Researcher: The target is a plasmid stabilization system protein from Xanthobacter, with this sequence: MAAVRSVKVHFTPVAQQDLAAILAYLRQHSPMGMRHVGSAIQQTIRLLAAEPFMGRPGVLPGTREFIVRGYPYIIAYEVDETRRELSIVSVIHTARQRP

The starting minibinder is: MSELVREFFEYSGSPEITFEEYLEGFRGVGPEDLRFLLGEFREILAYNRRPQPIPSEESRREIVRKLERIIEEVERLLRQ

Folding the sequences together gives this model.
């Protein structure tokens, strides 16, 4: 059964740059980690496409935030119900490094 | 931009995952990361348990149920 009733996902230029930087860093330092982090980000975004309001209010007005499954990254996004779009605004590494 | 990054954007148009498939992805996450996530999900749950202007009350209750299941799964994994 196709879940085509979900919102369309769009990445802002900032979000594209954030993702590219994260993946490029991981490619150099942990190629297996890049695969896992990329998958975790994708799976989290797919969940948000099905449940756009699952997150919490973000730092910037009009944004929402949700944590990436299994890694210290936050997805900041906006919901446009009129256009049925979810715009990924940024992907942020949390400042907190947990041993 | 690497081929993997290009593939990421192309793949973002894929069908939604099921909620059960999302839950399965917590397997293999280390305990310290699970503890961090637990704190974050509990905060998101607390926000969503309060009445909100959006989404609808029915949708909010469903979100609460899903967040509770995420927390239950993370707690279960931490007990292993």
């Amino acid at each position: 059964m196709a879940a085509v009733r979900s919102v369309k996902v769009h990445f802002t230029p900032v979000a594209q740059q954030d993702l590219a930087a994260i993946l490029a860093y991981l490619r150099q330092h942990s190629p297996m980690g890049m695969r896992h982090v990329g998958s975790a980000i994708q799976q989290t975004i797919r969940l948000l496409a099905a449940e756009p309001f699952m997150g919490r209010p973000g730092v910037l007005p009009g944004t929402r935030e949700f944590i990436v499954r299994g890694y210290p990254y936050i997805i900041a996004y906006e919901v446009d119900e009129t256009r049925r779009e979810l715009s990924i605004v940024s992907v942020i590494h949390t400042a907190r490094q947990r041993p | 931009m690497s081929e993997l990054v290009r593939e990421f954007f192309e793949y973002s148009g894929s069908p939604e995952i099921t909620f059960e498939e999302y839950l399965e992805g917590f397997r293999g996450v280390g305990p310290e990361d699970l503890r961090f996530l637990l704190g974050e999900f509990r905060e998101i749950l607390a926000y969503n348990r309060r009445p909100q202007p959006i989404p609808s009350e029915e949708s909010r209750r469903e979100i609460v149920r899903k967040l509770e299941r995420i927390i239950e799964e993370v707690e279960r994994l931490l007990r292993q």

Modeller: All structures and binding outcomes here are computed predictions, not measurements.

Researcher: Binder N48, in helix 3, hydrogen-bonds to the backbone of target M54. Does N48->H raise, lower or preserve predicted binding?

Modeller: It raises it greatly, and this design becomes the current lead. H48 hydrogen-bonds to the target backbone at F53, M54 and G55. Its compact ring can both donate and accept hydrogen bonds, which probably suits this loop's exposed backbone.

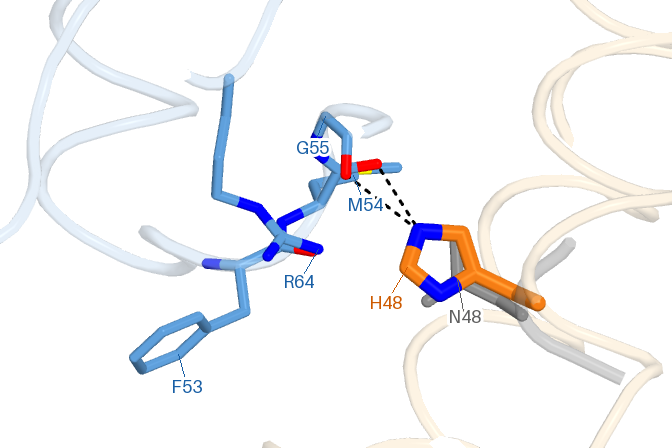
N48->H, with the old side chain in gray, the new one in orange and target F53, M54, G55 and R64 in blue. Throughout, dashed lines are the polar contacts of just the one model drawn; some don't hold up in repeat predictions, and the text doesn't count them.

Researcher: Binder Y22, in helix 2, contacts target L47 and R69, while binder Y47, in helix 3, rests against target R56 and P57. If we introduce Y22->W/Y47->V, should we expect improvement?

Modeller: No, expect no meaningful change. W22 adds contacts with target Q43, T44 and F66, including a hydrogen bond to T44, but V47 only grazes the tyrosine's partners. The effects may cancel, and neither substitution is kept.

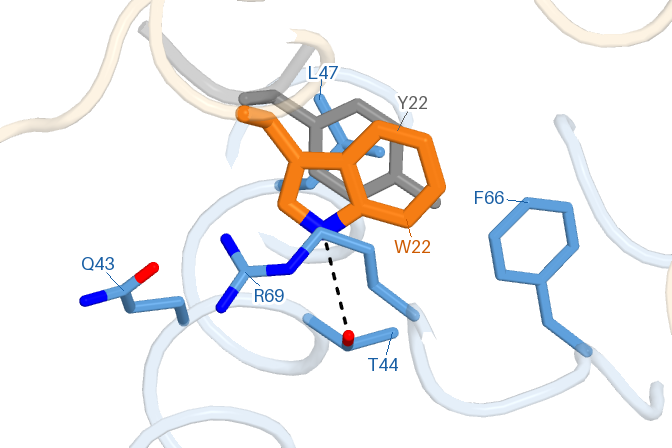
Y22->W beside target Q43, T44, L47, F66 and R69.

Researcher: Binder loop residue V29 touches target G70, and binder F36, in helix 3, lies against target I67, P72 and T94. Gain, loss or no change from V29->H/F36->L?

Modeller: A predicted loss. H29 hydrogen-bonds to the target's G70 backbone and reaches Y71, while L36 loses target I67 and scarcely meets P72 and T94. Thinner packing or the cost of burying a polar histidine could be responsible.

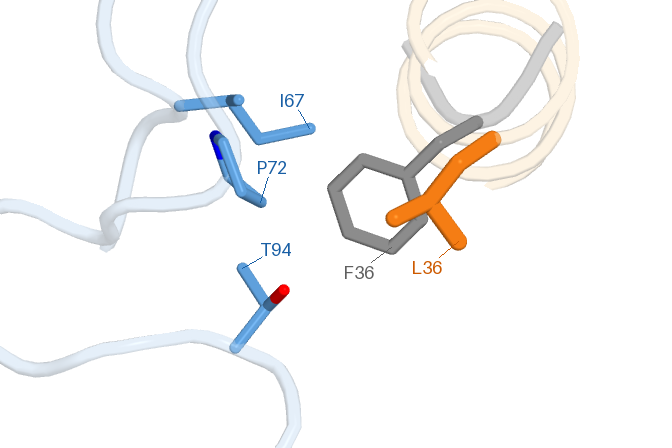
F36->L with target I67, P72 and T94.

Researcher: Binder loop residue E16 has no stable target contact, whereas H48 bonds to the target backbone from F53 to G55. Is E16->P/H48->Y expected to increase affinity?

Modeller: No; a large decrease is expected. The binder cannot be placed reliably, so its new contacts are unknown. Tyrosine may be too bulky for the histidine's site, though proline could also distort the binder's loop.

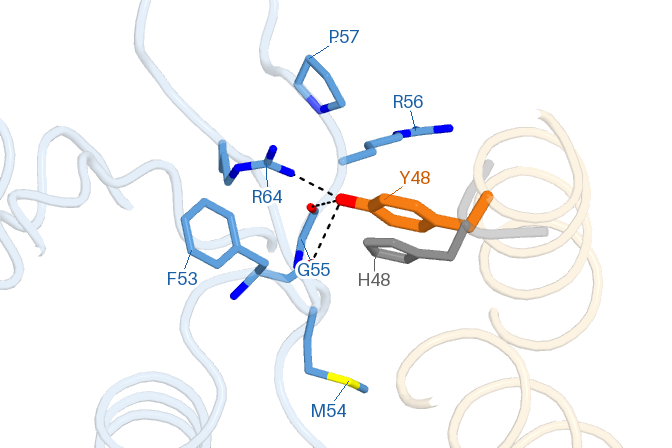
H48->Y near target F53, M54, G55 and R56.

Researcher: Binder Y11, in a loop, now lacks a lasting target contact, and I70, in helix 4, only brushes target M54. Does Y11->E/I70->M raise, lower or preserve binding?

Modeller: It raises predicted binding, and both substitutions join H48 in the current lead. M70 settles against target L47, M54 and F66, while E11 finds no regular partner. Binder H48 loses its bond to target G55, and binder L67 its contact with target M54. Flexible methionine plausibly fills the hydrophobic patch better, although its contribution is not isolated.

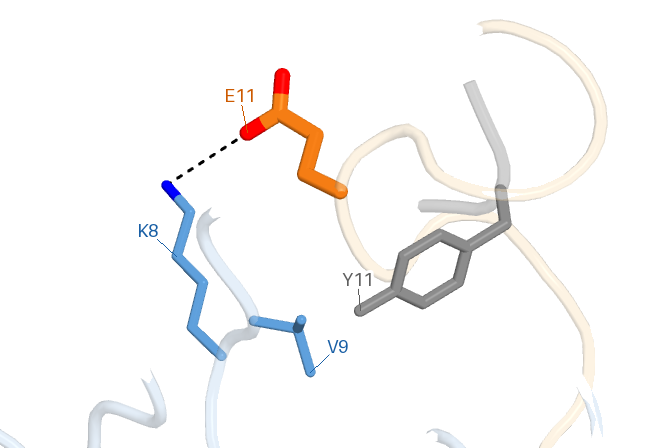
Y11->E near target K8 and V9, with the old binder laid onto the new pose.

Researcher: The binder's loop residue P15 and helix 2 residue F19 lightly touch target R46 and L47, respectively. With P15->L/F19->L, should we expect a better binder?

Modeller: No, expect much the same, so the current lead stands. L15 skims target R46 and A49, and binder L19 has no persistent contact. Both positions seem peripheral, with little to gain or lose from leucine.

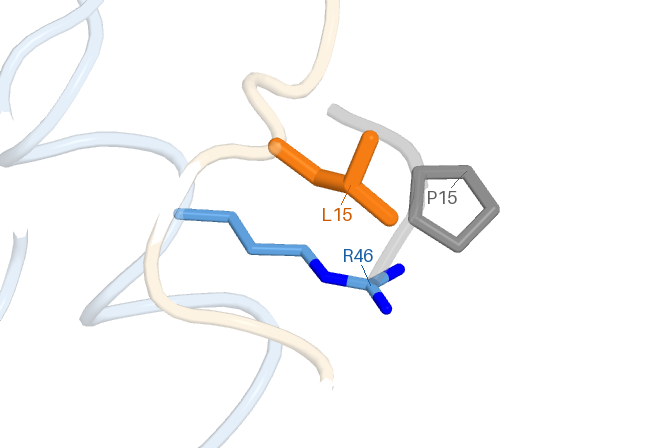
P15->L near target R46, with the old binder laid onto the new pose.

Researcher: Binder E43, in helix 3, forms a salt bridge with target R56. Binder I63, in helix 4, sits against target E51, F53 and M54. Gain, loss or no change from E43->H/I63->M?

Modeller: A large predicted loss, despite added contacts elsewhere. H43 hardly reaches target R56, and M63 keeps target F53 and M54 but loses E51. Mostly neutral histidine is a poor replacement for glutamate opposite arginine, making the broken salt bridge the likelier cause, though M63 may contribute.

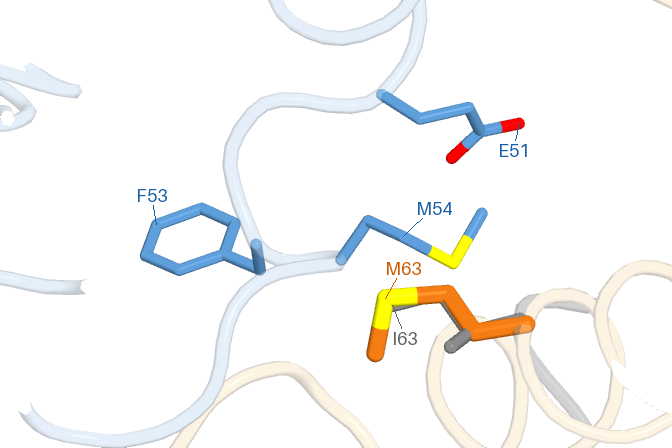
I63->M against target E51, F53 and M54.

Researcher: Binder F8, in helix 1, lies over target G38 and hydrogen-bonds through its backbone to target Q42. Is F8->L expected to increase affinity?

Modeller: No; no real change is expected, and F8 stays. Leucine loses the G38 packing but keeps the backbone bond, suggesting that the aromatic ring is dispensable here.

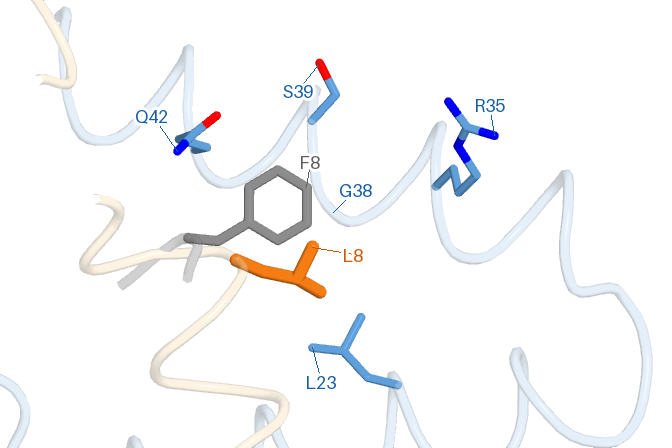
F8->L among target L23, R35, G38 and Q42.

Researcher: Binder F9, in helix 1, nestles among target F11, L19, I41 and Q42. Binder F26, in helix 2, touches target R69. Does F9->M/F26->W raise, lower or preserve binding?

Modeller: It lowers predicted binding. W26 spreads onto target I67, G70 and Y71, but M9 contacts only target F11 and Q16. Losing the ring from that largely hydrophobic pocket may outweigh the added contacts, although tryptophan could carry its own cost.

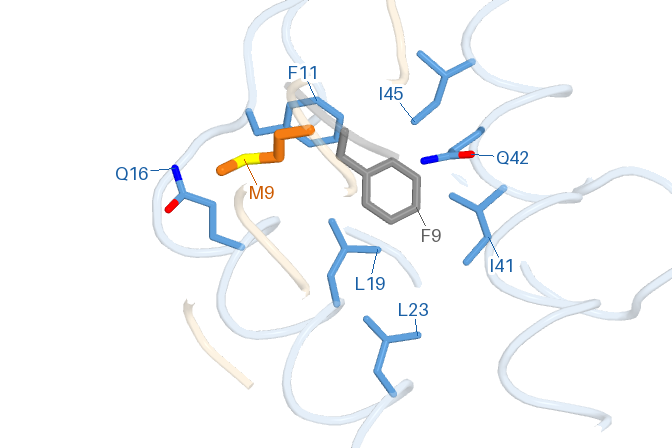
F9->M among target F11, Q16, L19, I41 and Q42.

Researcher: Binder E11 has no consistent partner, and E43 pairs with target R56. If we introduce E11->Y/E43->W, should we expect improvement?

Modeller: No, expect a steep decline, with no trustworthy arrangement from which to read contacts. Earlier designs accommodate Y11, so suspicion falls mainly on replacing the charged E43 with a bulky, neutral ring. The reversion may still cost something.

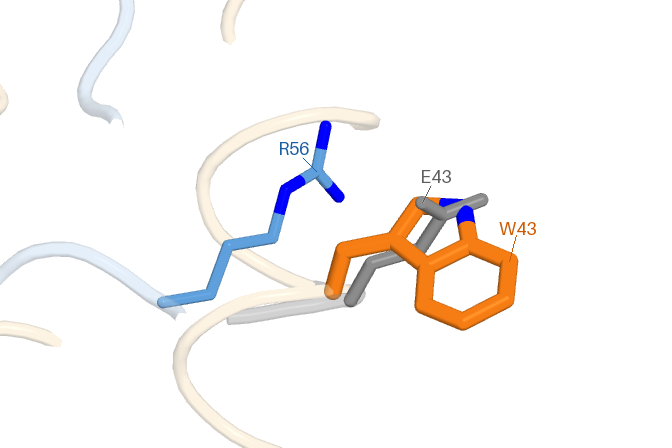
E43->W near target R56, with the variant laid onto the earlier design's pose.

Researcher: Binder V5, in helix 1, contacts target L19 and A20. Gain, loss or no change from V5->L?

Modeller: No appreciable change is predicted, so V5 remains. Leucine keeps target L19 and loses A20. Either aliphatic side chain appears adequate against this nonpolar helix surface.

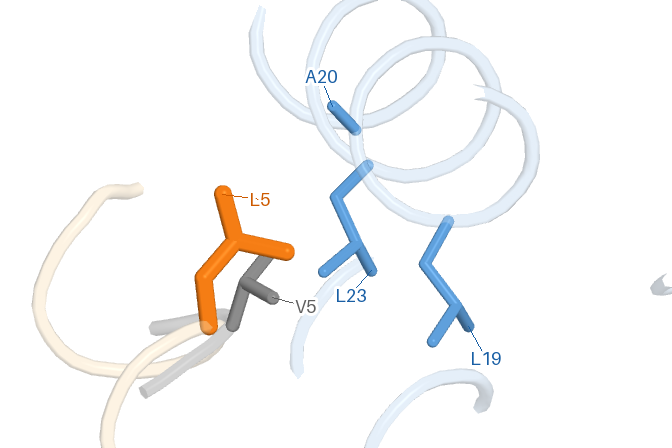
V5->L beside target L19, A20 and L23.

Researcher: In binder helix 3, D33 just grazes target G70, and L37 leans on target I67 and R69. Is D33->N/L37->N expected to increase affinity?

Modeller: Yes, an increase is expected, and both enter the current lead. N33 hydrogen-bonds to the target backbone at G70, and N37 at V68, G70 and Y71. Asparagine can donate hydrogen bonds that leucine and charged aspartate side chains cannot, which probably suits this loop. Their separate shares are unknown.

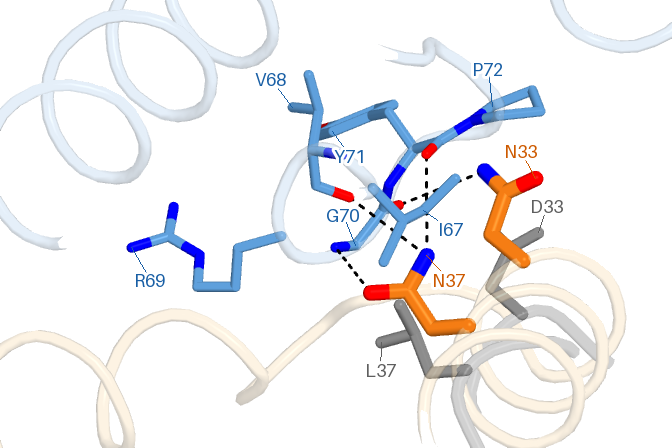
D33->N/L37->N along target I67 through P72.

Researcher: Binder L4, in helix 1, meets target L23, R27 and M34, while binder E16 has no settled contact. Does L4->D/E16->Y raise, lower or preserve binding?

Modeller: It roughly preserves predicted binding, and neither is adopted. D4 retains only a faint touch on target R27, while Y16 rests against target R5 and hydrogen-bonds to its backbone. That new attachment may offset the lost hydrophobic packing.

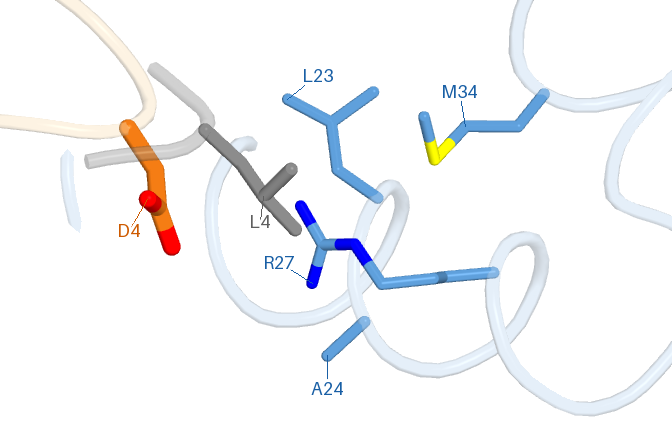
L4->D near target L23, A24, R27 and M34.

Researcher: The binder's terminal M1 touches target Q16, and its F36 covers target I67, P72 and T94. With M1->Q/F36->Q, should we expect improvement?

Modeller: No, expect little difference; the current lead is unchanged. Q1 keeps target Q16, and Q36 holds only target P72. The ring at 36 thus seems inessential here, which cautions against blaming leucine alone for the V29->H/F36->L decline.

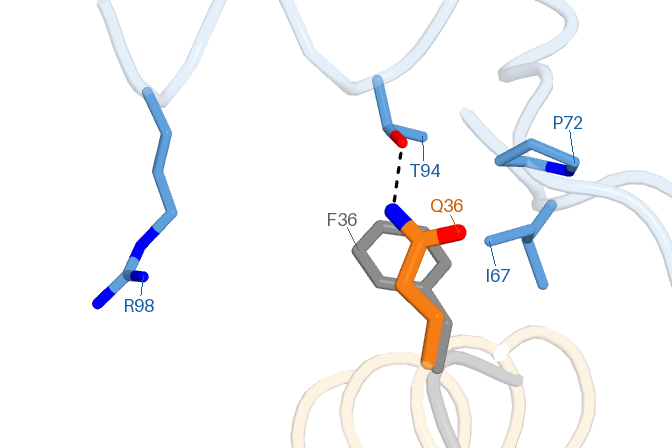
F36->Q with target I67, P72, T94 and R98.

Researcher: Binder Y47 still lies against target R56 and P57. Gain, loss or no change from Y47->E?

Modeller: Essentially no predicted change, so tyrosine stays. E47 touches target R56 without forming a salt bridge and loses P57. Together with the valine design, this suggests a tolerant position where an opposite charge alone adds little.

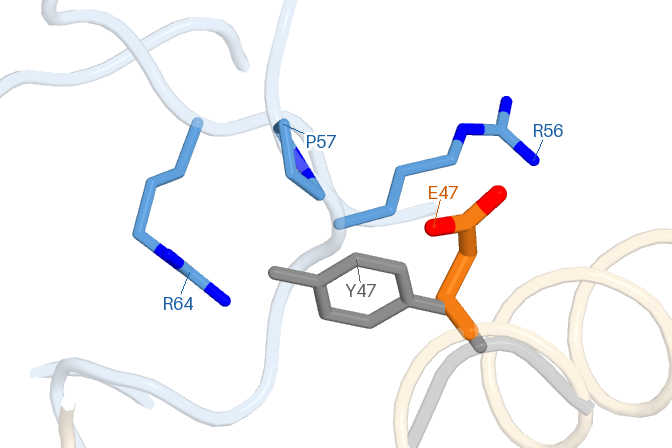
Y47->E beside target R56, P57 and R64.

Researcher: Binder loop residue I54 contacts target F53. Binder K66, in helix 4, forms a salt bridge with target E51 and touches target M54. Is I54->K/K66->R expected to increase affinity?

Modeller: No; about the same affinity is expected, and neither is kept. K54 retains target F53 and gains a salt bridge to target E81, while R66 retains target M54 but loses the E51 bridge. The exchange may simply balance out.

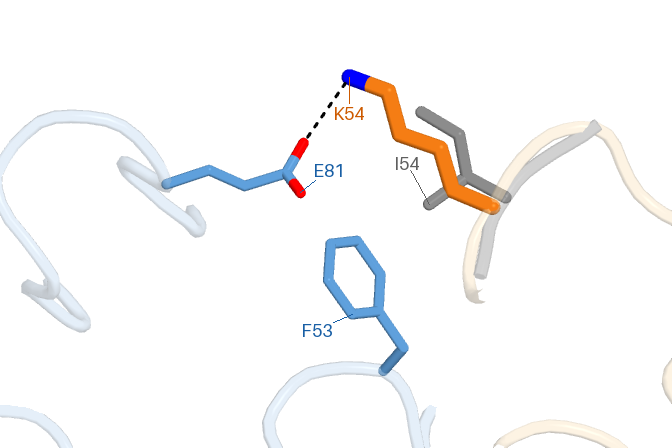
I54->K with target F53 and E81.

Researcher: Which design is best overall?

Modeller: The current lead, carrying Y11->E/D33->N/L37->N/N48->H/I70->M. It is predicted to bind far better than the starting design, with a confidently modelled interface. Its sequence is: MSELVREFFEESGSPEITFEEYLEGFRGVGPENLRFNLGEFREILAYHRRPQPIPSEESRREIVRKLERMIEEVERLLRQ

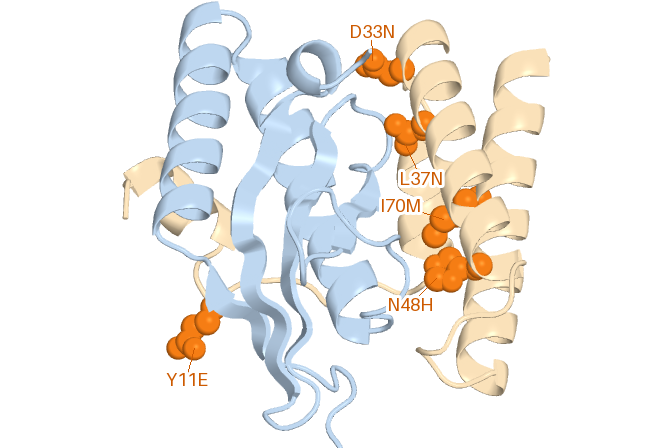
The final complex, with the target pale blue, the binder pale orange and side chains that differ from the start as orange spheres.

Researcher: What does this target want from a binder?

Modeller: The predictions favor compact polar side chains that hydrogen-bond to the target's loop backbones. Histidine at binder position 48, facing target F53 and M54, is the clearest case, followed by the asparagine pair at binder 33 and 37, facing target V68, G70 and Y71.

Designs with paired substitutions also point to methionine at binder 70 against target M54 and F66, phenylalanine at binder 9 among target F11, L19 and I41, and glutamate at binder 43 opposite target R56. Binder positions 5, 8 and 47 tolerate the alternatives tried.

The predictions argue against a bulky tyrosine at binder 48, removing the charge at 43 or giving up the ring at 9, though each comes with another substitution. Extra contacts alone are no guarantee: tryptophan at binder 22 or 26 touches more of the target, yet neither design is predicted to improve.